Student: The site on this putative zinc ribbon domain-containing protein from Chitinophagaceae mixes greasy helical surfaces with charged side chains and cysteine-bearing loops. How can a nanobody cover the nonpolar parts without leaving polar groups stranded?

The target sequence is: MKNRQLCQSCSMPIEDPVLRGTQKDGSKSSEYCKYCYQDGAFVDPALTLDEMRSIVIRKMEENKIPEDIIEVAVSSLPHLKRWNQASLKR

The starting nanobody is: EVQLVESGGGLVQPGRSLTLSCAASGFTSDYIIHGWYRQAPGKQRELVAAIFLDLKYYADSVKGRFTISRDNAKNSIYLQMNSLRPEDTALYYCARFTLSARGLPEVWGQGTQVTVSS

Structure prediction before any mutation:
Amino acid sequence: MKNRQLCQSCSMPIEDPVLRGTQKDGSKSSEYCKYCYQDGAFVDPALTLDEMRSIVIRKMEENKIPEDIIEVAVSSLPHLKRWNQASLKR
Amino acid sequence: EVQLVESGGGLVQPGRSLTLSCAASGFTSDYIIHGWYRQAPGKQRELVAAIFLDLKYYADSVKGRFTISRDNAKNSIYLQMNSLRPEDTALYYCARFTLSARGLPEVWGQGTQVTVSS
């Protein structure tokens, strides 16, 4: 099975170039989606992992997603490159 | 652009089965929450089933009768509905939720009507 390429900020599949973000020179990012990354920078560069978790949790609760699914879903965020790389650079 | 299109609804007699399909333009993924919701006249919209990785959720009213599945090769989510009852009559929607503060625009399809009646 072909391994899907995932946005390293939000897990969205980005194998389709239309969904990819852009580097500063206009080329497509191989790591981030267009909703997270534009013009060589994150759309929300000051967003912390804790803030991201809180926003995602609230969005899912508003849509009645059960807590056990929410917990597993948000536990995957620290493993993405954006959030893991920031943690490692301390 | 991301778009969700539901199909497979119809009028069926009690006890029969239907399979709903949700075709996603672009992608489905193990790492995205996919769900089926329904709304009956005069009632609030309710989550019927959801899938994330190996986790599946079902509302108590449908456990043992409905099965959600995901086929990433076909970019599709399915709801197999067995032993249908009149109280299952509703407009059924698929939805998905990414792990993003901005995320994709949430796209709720127009829905597919399921009517269970003699």

Tutor: All structures and outcomes here are computed predictions, not measurements. Numbering runs sequentially along each chain, with no antibody scheme. Initially, the binder's CDR1 lies near target Pro13, CDR2 covers the helix bearing target Ile69, and CDR3 reaches between the target's helices and loops. Each trial modifies the working design, meaning the best so far, and its edits are kept only if it ranks higher.

Student: What comes of changing leucine 55 to alanine in CDR2?

Tutor: Predicted affinity is far lower. Leu55 rests against target Ile69 and Val72, and the variant cannot be placed reliably. A lone methyl group probably leaves that nonpolar patch uncovered.

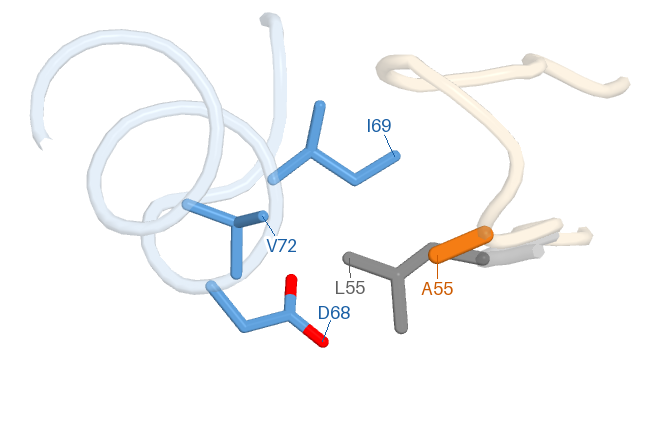
Leucine 55 to alanine, overlaid on the earlier pose, with the old side chain gray, the new one orange, and target Asp68, Ile69 and Val72 blue. Throughout, dashed lines are the polar contacts of just the one model drawn; the description keeps to bonds found in a majority of the models.

Student: How about serine 29 to arginine in CDR1, with threonine 98 to aspartate in CDR3?

Tutor: The pair ranks far lower. Ser29 lies against target Pro13, while Thr98 only grazes target Lys59 and Met60. Either new charge could be hard to accommodate, but the variant yields no dependable structure to examine.

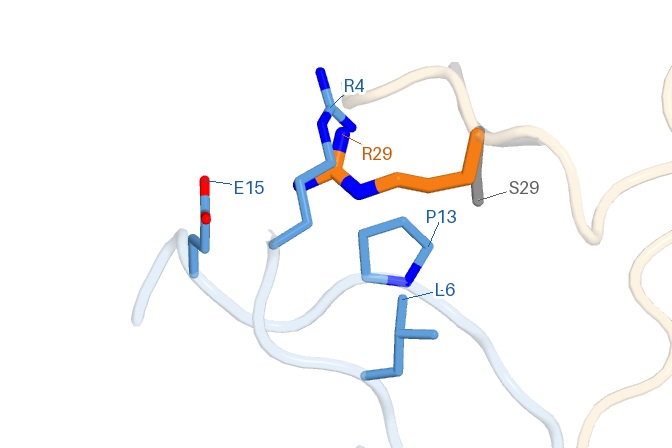
Serine 29 to arginine, overlaid on the earlier pose near target Arg4, Leu6, Pro13 and Glu15.

Student: And tyrosine 57 to histidine in CDR2?

Tutor: Predicted affinity is higher, and His57 enters the working design. Tyrosine touches only target Pro66. Histidine keeps that contact, adds target Asp68 and Ile69, and hydrogen bonds to Asp68. Its smaller ring seems to put a donor where the carboxylate can use it. Elsewhere, binder Leu55 also reaches Asp68, while binder Phe27 loses target Met12.

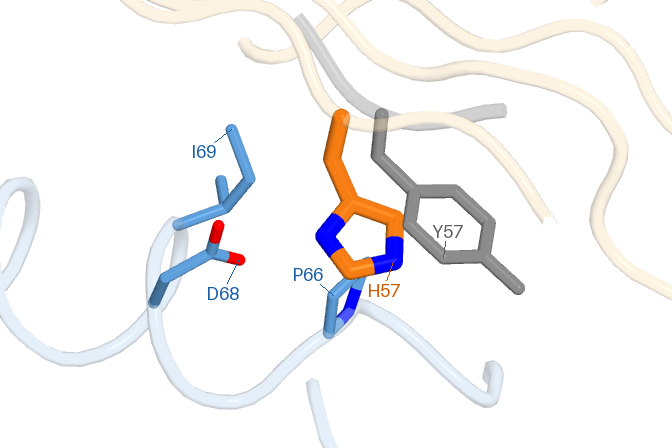
Tyrosine 57 to histidine beside target Pro66, Asp68 and Ile69.

Student: What about histidine 57 to tryptophan, together with leucine 99 to tryptophan in CDR3?

Tutor: The calculation strongly disfavors them. Trp57 retains only target Pro66, giving up the hydrogen bond to Asp68. Leu99 touches target Met60, Ala73 and Leu77; Trp99 loses Leu77 but gains target Met52, Val56 and Cys10, bonding to the cysteine's backbone. The lost polar pairing or the added bulk may outweigh those gains, though the edits cannot be separated.

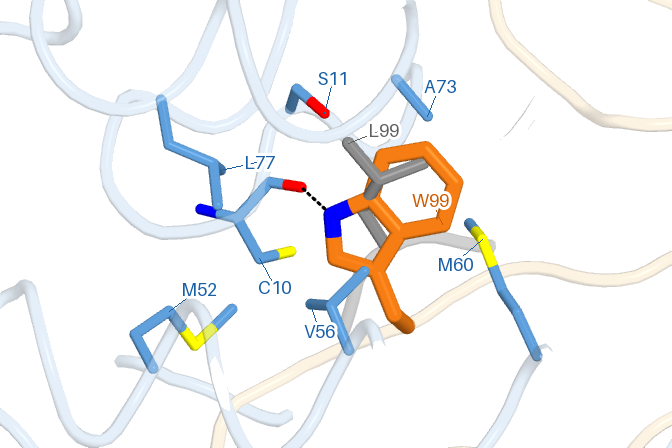
Leucine 99 to tryptophan among target Cys10, Met52, Val56, Met60, Ala73 and Leu77.

Student: What does proline 105 to leucine do in CDR3?

Tutor: It is predicted to stabilize the complex, so Leu105 is carried forward. Proline has no lasting contact, whereas leucine reaches target Met12. Methionine's flexible, nonpolar side chain is a natural partner for leucine, which may explain the gain even though binder Ile33 and Leu99 lose target Met60.

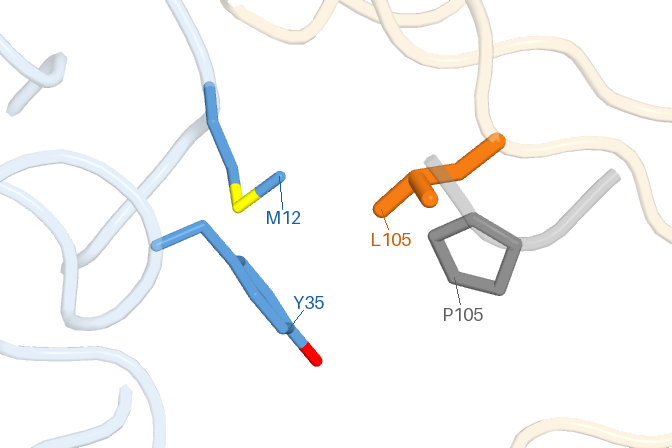
Proline 105 to leucine near target Met12 and Tyr35.

Student: Also in CDR3, how does phenylalanine 97 to tryptophan fare?

Tutor: It ranks far lower. Phe97 sits against target Asn63 and Ile65, and with tryptophan no convincing binding arrangement emerges. The larger ring may simply not fit.

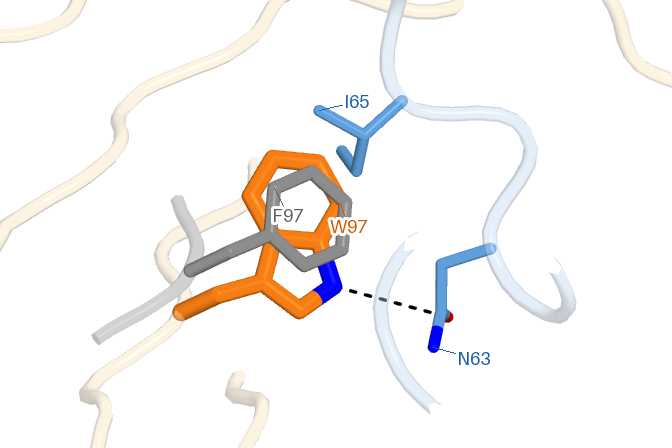
Phenylalanine 97 to tryptophan with target Asn63 and Ile65.

Student: Suppose we pair tyrosine 31 to methionine in CDR1 with leucine 104 to isoleucine in CDR3?

Tutor: Predicted affinity is lower. Met31 keeps target Leu6 but loses Arg4, while Ile104 touches target Lys59 and Met60 just as leucine does. Binder Glu106 also loses its hydrogen bond to target Asn63. These losses may outweigh some new packing elsewhere in CDR3, but neither edit can be singled out.

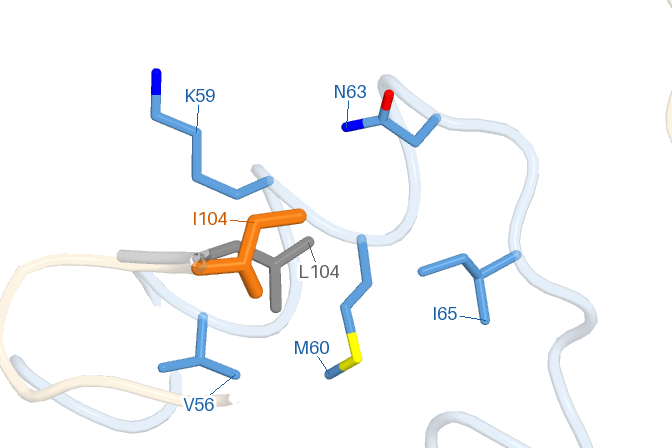
Leucine 104 to isoleucine near target Lys59, Met60 and Asn63.

Student: And arginine 102 to histidine in CDR3?

Tutor: The ranking is essentially unchanged, so the working design keeps arginine. Arg102 only brushes target Val43 and Ile55, while histidine settles against target Asp44. That new contact brings no evident benefit.

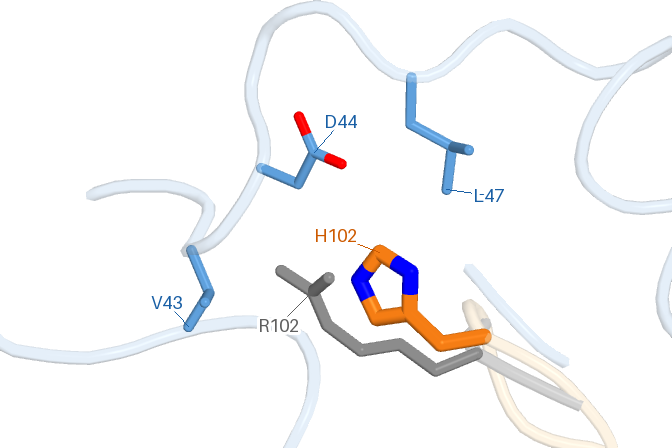
Arginine 102 to histidine beside target Val43, Asp44 and Leu47.

Student: What follows from phenylalanine 52 to valine in CDR2, plus leucine 99 to isoleucine?

Tutor: Together they are predicted to destabilize the complex greatly. Val52 still touches target Ile69, Val72 and Ala73, though it has less surface to offer than a ring. Ile99 keeps target Leu77 and trades Ala73 for Cys10, Val56 and Met60, while binder Leu105 loses target Met12. The contacts alone do not explain so large a drop.

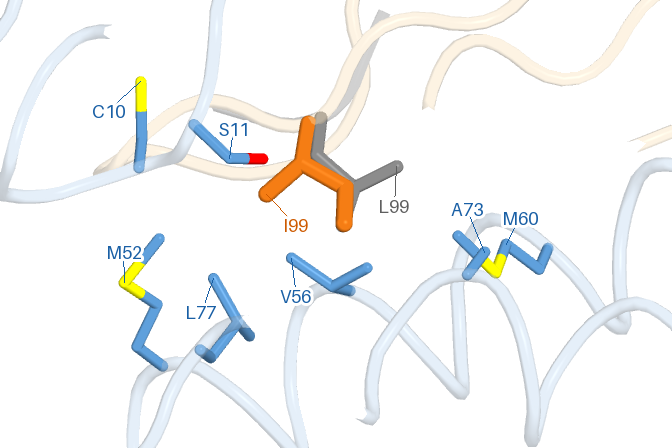
Leucine 99 to isoleucine among target Cys10, Val56, Met60, Ala73 and Leu77.

Student: What about leucine 99 to valine alone?

Tutor: Predicted affinity is about the same, and leucine stays. Valine holds target Leu77 and exchanges Ala73 for Val56. This hydrophobic hollow appears to accept more than one aliphatic shape.

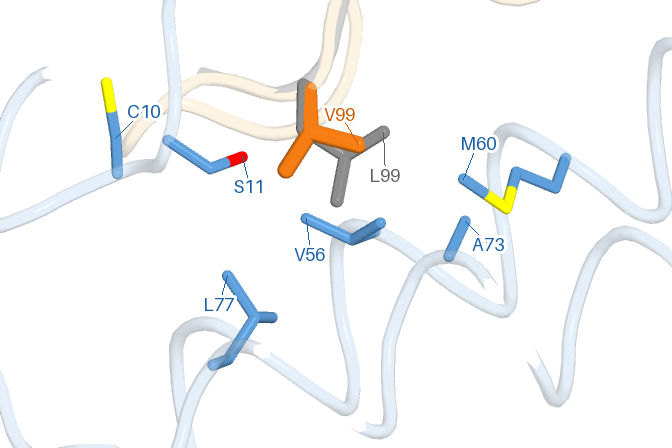
Leucine 99 to valine near target Val56, Ala73 and Leu77.

Student: How do tyrosine 31 to phenylalanine and phenylalanine 97 to histidine do together?

Tutor: They are heavily disfavored by the calculation. Phe31 keeps target Leu6 and swaps Arg4 for Met1. His97 retains target Asn63 and Ile65, but binder Leu99 loses target Leu77. A polar ring may be a poor partner for Ile65, although removing the tyrosine hydroxyl could also contribute.

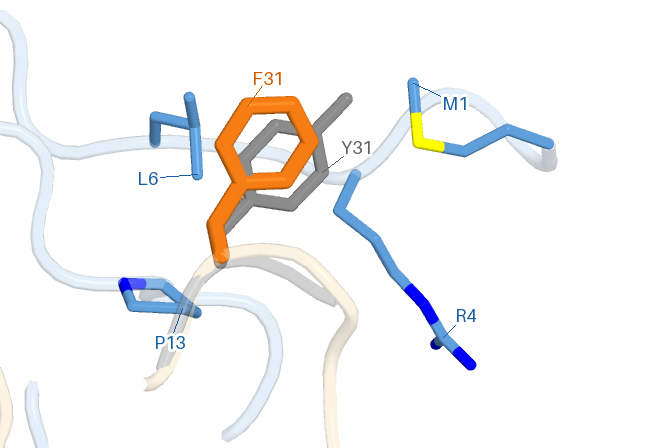
Tyrosine 31 to phenylalanine with target Met1, Arg4, Leu6 and Pro13.

Student: And glycine 103 to tryptophan in CDR3?

Tutor: That ranks lower. Glycine skims target Ile55, Val56 and Lys59, and tryptophan, for all its size, merely skims Val56. Binder Arg102 gains a salt bridge to target Asp44 without rescuing the variant. The loop may depend on glycine's backbone freedom.

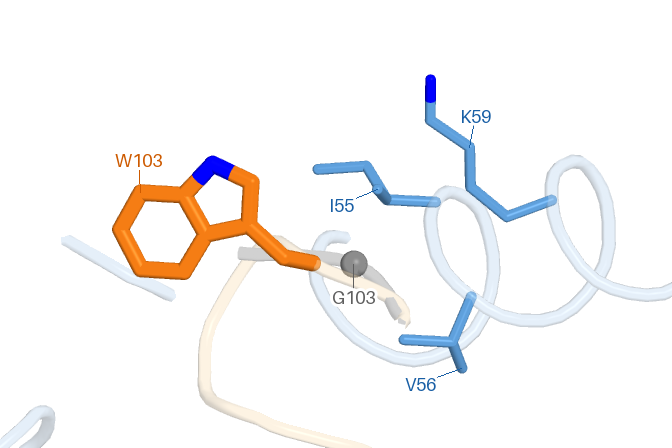
Glycine 103 to tryptophan near target Ile55, Val56 and Lys59.

Student: What happens with phenylalanine 52 to alanine and glycine 103 to alanine?

Tutor: Predicted affinity is lower. Ala52 keeps target Ile69 but loses Val72 and Ala73, and Ala103 makes only glancing contact with target Ile55 and Val56. Binder Ile33 picks up target Met60 and Ala73, perhaps partly compensating. Lost helix coverage, a stiffer loop or both could be responsible.

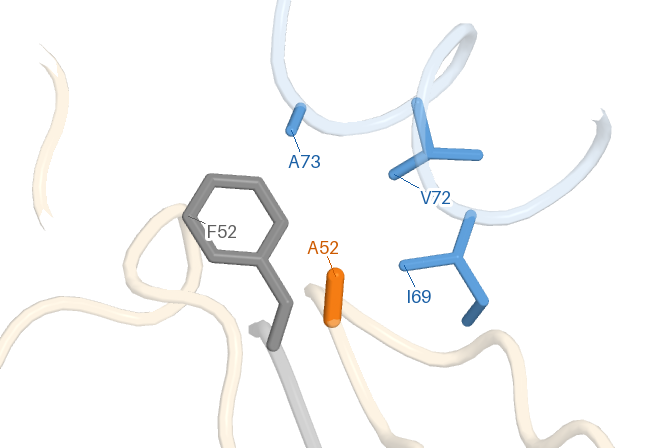
Phenylalanine 52 to alanine facing target Ile69, Val72 and Ala73.

Student: What about alanine 101 to proline with arginine 102 to histidine, both in CDR3?

Tutor: The calculation favors this pair, and both join the working design. The old residues make only marginal contacts. Pro101 nestles against target Cys10, Tyr35 and Cys36, while His102 meets target Leu47 and hydrogen bonds to Asp44. Binder Leu99 also gains target Val56, and binder Leu105 gains target Tyr35. Since His102 alone makes no clear difference, proline appears to matter, through its own packing or by shaping the loop to aim the histidine.

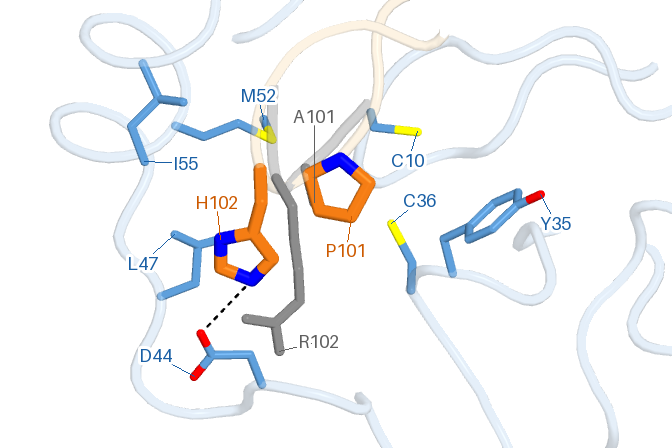
Alanine 101 to proline and arginine 102 to histidine with target Cys10, Tyr35, Cys36, Asp44 and Leu47.

Student: How does phenylalanine 97 to valine compare?

Tutor: Predicted affinity is much lower. Valine loses target Asn63 and hardly reaches Ile65. Farther off, binder Leu55 loses target Val72, and binder His102 loses its bond to target Asp44. With both larger and smaller replacements disfavored, phenylalanine seems to provide a close fit that helps seat the whole binder.

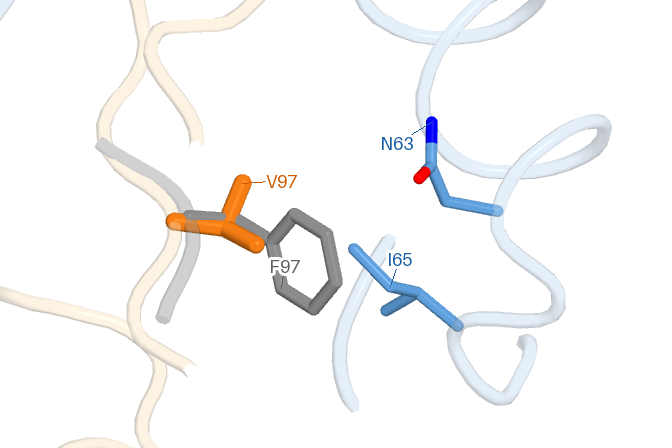
Phenylalanine 97 to valine beside target Asn63 and Ile65.

Student: And proline 101 to tryptophan?

Tutor: This edit is predicted to destabilize the complex. Tryptophan gives up target Cys10, keeps Tyr35 and Cys36, adds Val43, Asp44 and Leu47, and hydrogen bonds to the Tyr35 backbone. However, binder His102 loses its Asp44 bond and its Leu47 contact. The large ring seems to gain its contacts at its neighbor's expense.

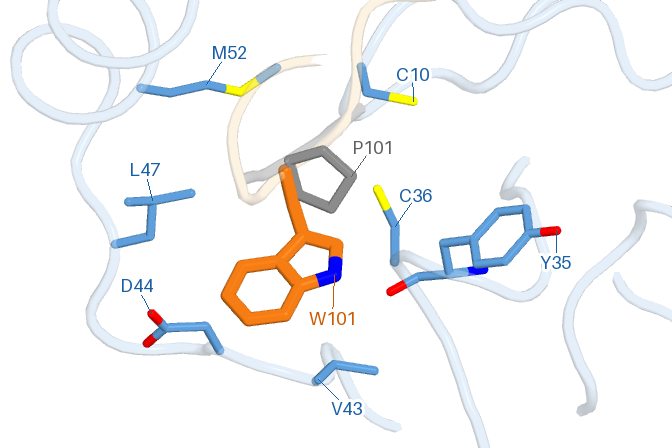
Proline 101 to tryptophan among target Tyr35, Cys36, Val43, Asp44 and Leu47.

Student: What of leucine 53 to tryptophan in CDR2, with phenylalanine 97 to arginine?

Tutor: The variant ranks far lower. Leu53 scarcely reaches target Val72, Phe97 leans on target Asn63 and Ile65, and after the edits the binder's placement is uncertain. A charge beside Ile65 is a plausible cause, given the other results at position 97, but Trp53 may contribute.

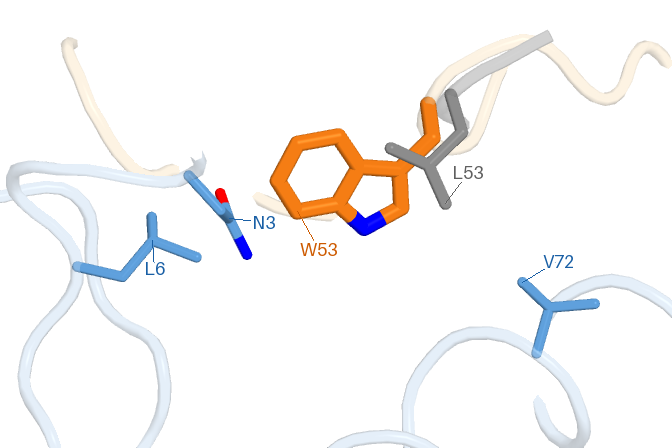
Leucine 53 to tryptophan, overlaid on the earlier pose near target Asn3, Leu6 and Val72.

Student: How about threonine 98 to valine with leucine 99 to isoleucine?

Tutor: The calculation has no clear preference, so neither is kept. Val98 touches target Met12 as threonine does. Ile99 retains target Val56 and Ala73 and trades Leu77 for Cys10 and Met60. Both look like tolerated exchanges between side chains of similar size.

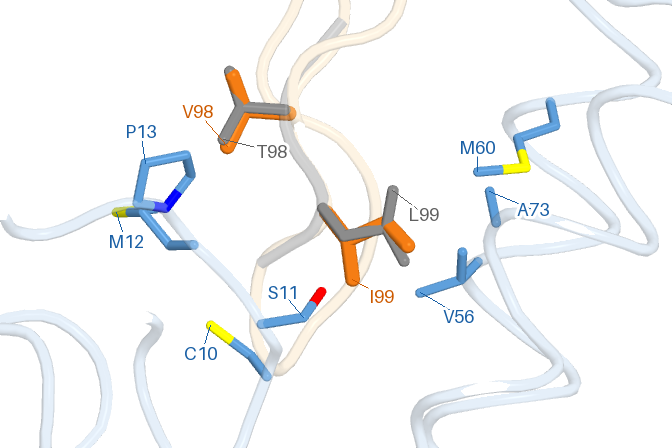
Leucine 99 to isoleucine and threonine 98 to valine with target Cys10, Met12, Val56, Met60 and Ala73.

Student: And phenylalanine 52 to valine by itself?

Tutor: It is strongly disfavored by the calculation. Phe52 spans target Ile69, Val72 and Ala73, and the valine variant gives no trustworthy complex. This suggests that the broad ring matters, and that Val52 could account for the earlier drop alongside Ile99. Size may not be everything, since the trial containing Ala52 suffers less, albeit in a different background.

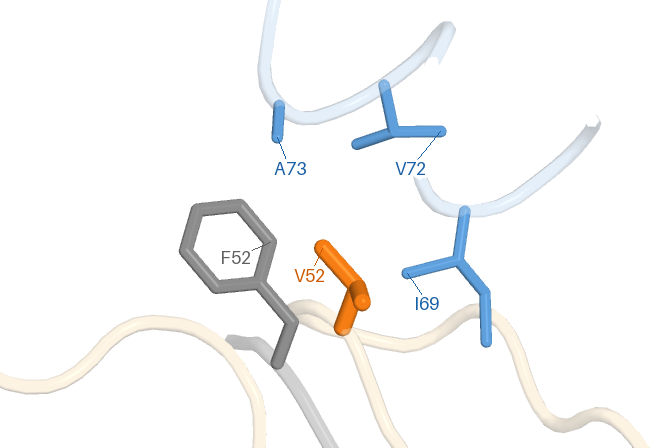
Phenylalanine 52 to valine, overlaid on the earlier pose beside target Ile69, Val72 and Ala73.

Student: Which design ranks highest overall?

Tutor: The one carrying tyrosine 57 to histidine, proline 105 to leucine, alanine 101 to proline and arginine 102 to histidine. Its predicted affinity is far higher than the starting design's, and its interface is modelled with confidence.

Its sequence is: EVQLVESGGGLVQPGRSLTLSCAASGFTSDYIIHGWYRQAPGKQRELVAAIFLDLKHYADSVKGRFTISRDNAKNSIYLQMNSLRPEDTALYYCARFTLSPHGLLEVWGQGTQVTVSS

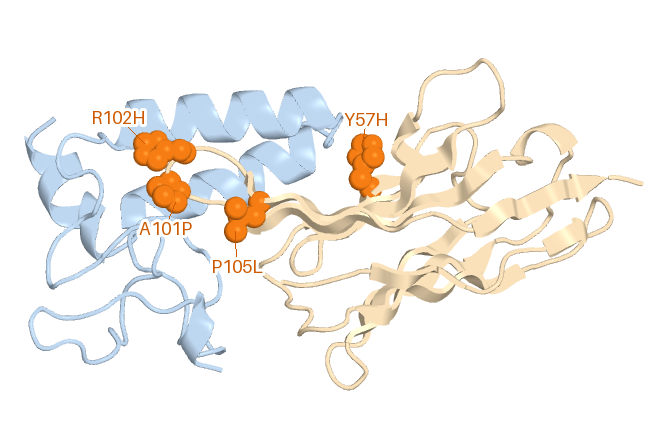
The whole final complex, with the target pale blue, the binder pale orange and side chains that differ from the start as orange spheres.

Student: So what does this target want from a binder?

Tutor: The predictions favor closely fitted nonpolar packing, supported by well-placed hydrogen bonds. The clearest anchors are binder Phe52 and Leu55 over target Ile69 and Val72, and binder Phe97 against target Asn63 and Ile65. Histidine suits binder position 57, opposite target Asp68. In CDR3, the predictions favor Leu105 against target Met12, and Pro101 together with His102, which pairs with target Asp44. Binder position 99 accepts a range of medium-sized aliphatic side chains, and position 103 does best as glycine.

They disfavor trimming binder positions 52 or 55, replacing Phe97, and adding bulk for its own sake. Every variant with a new tryptophan ranks lower, even those that gain contacts.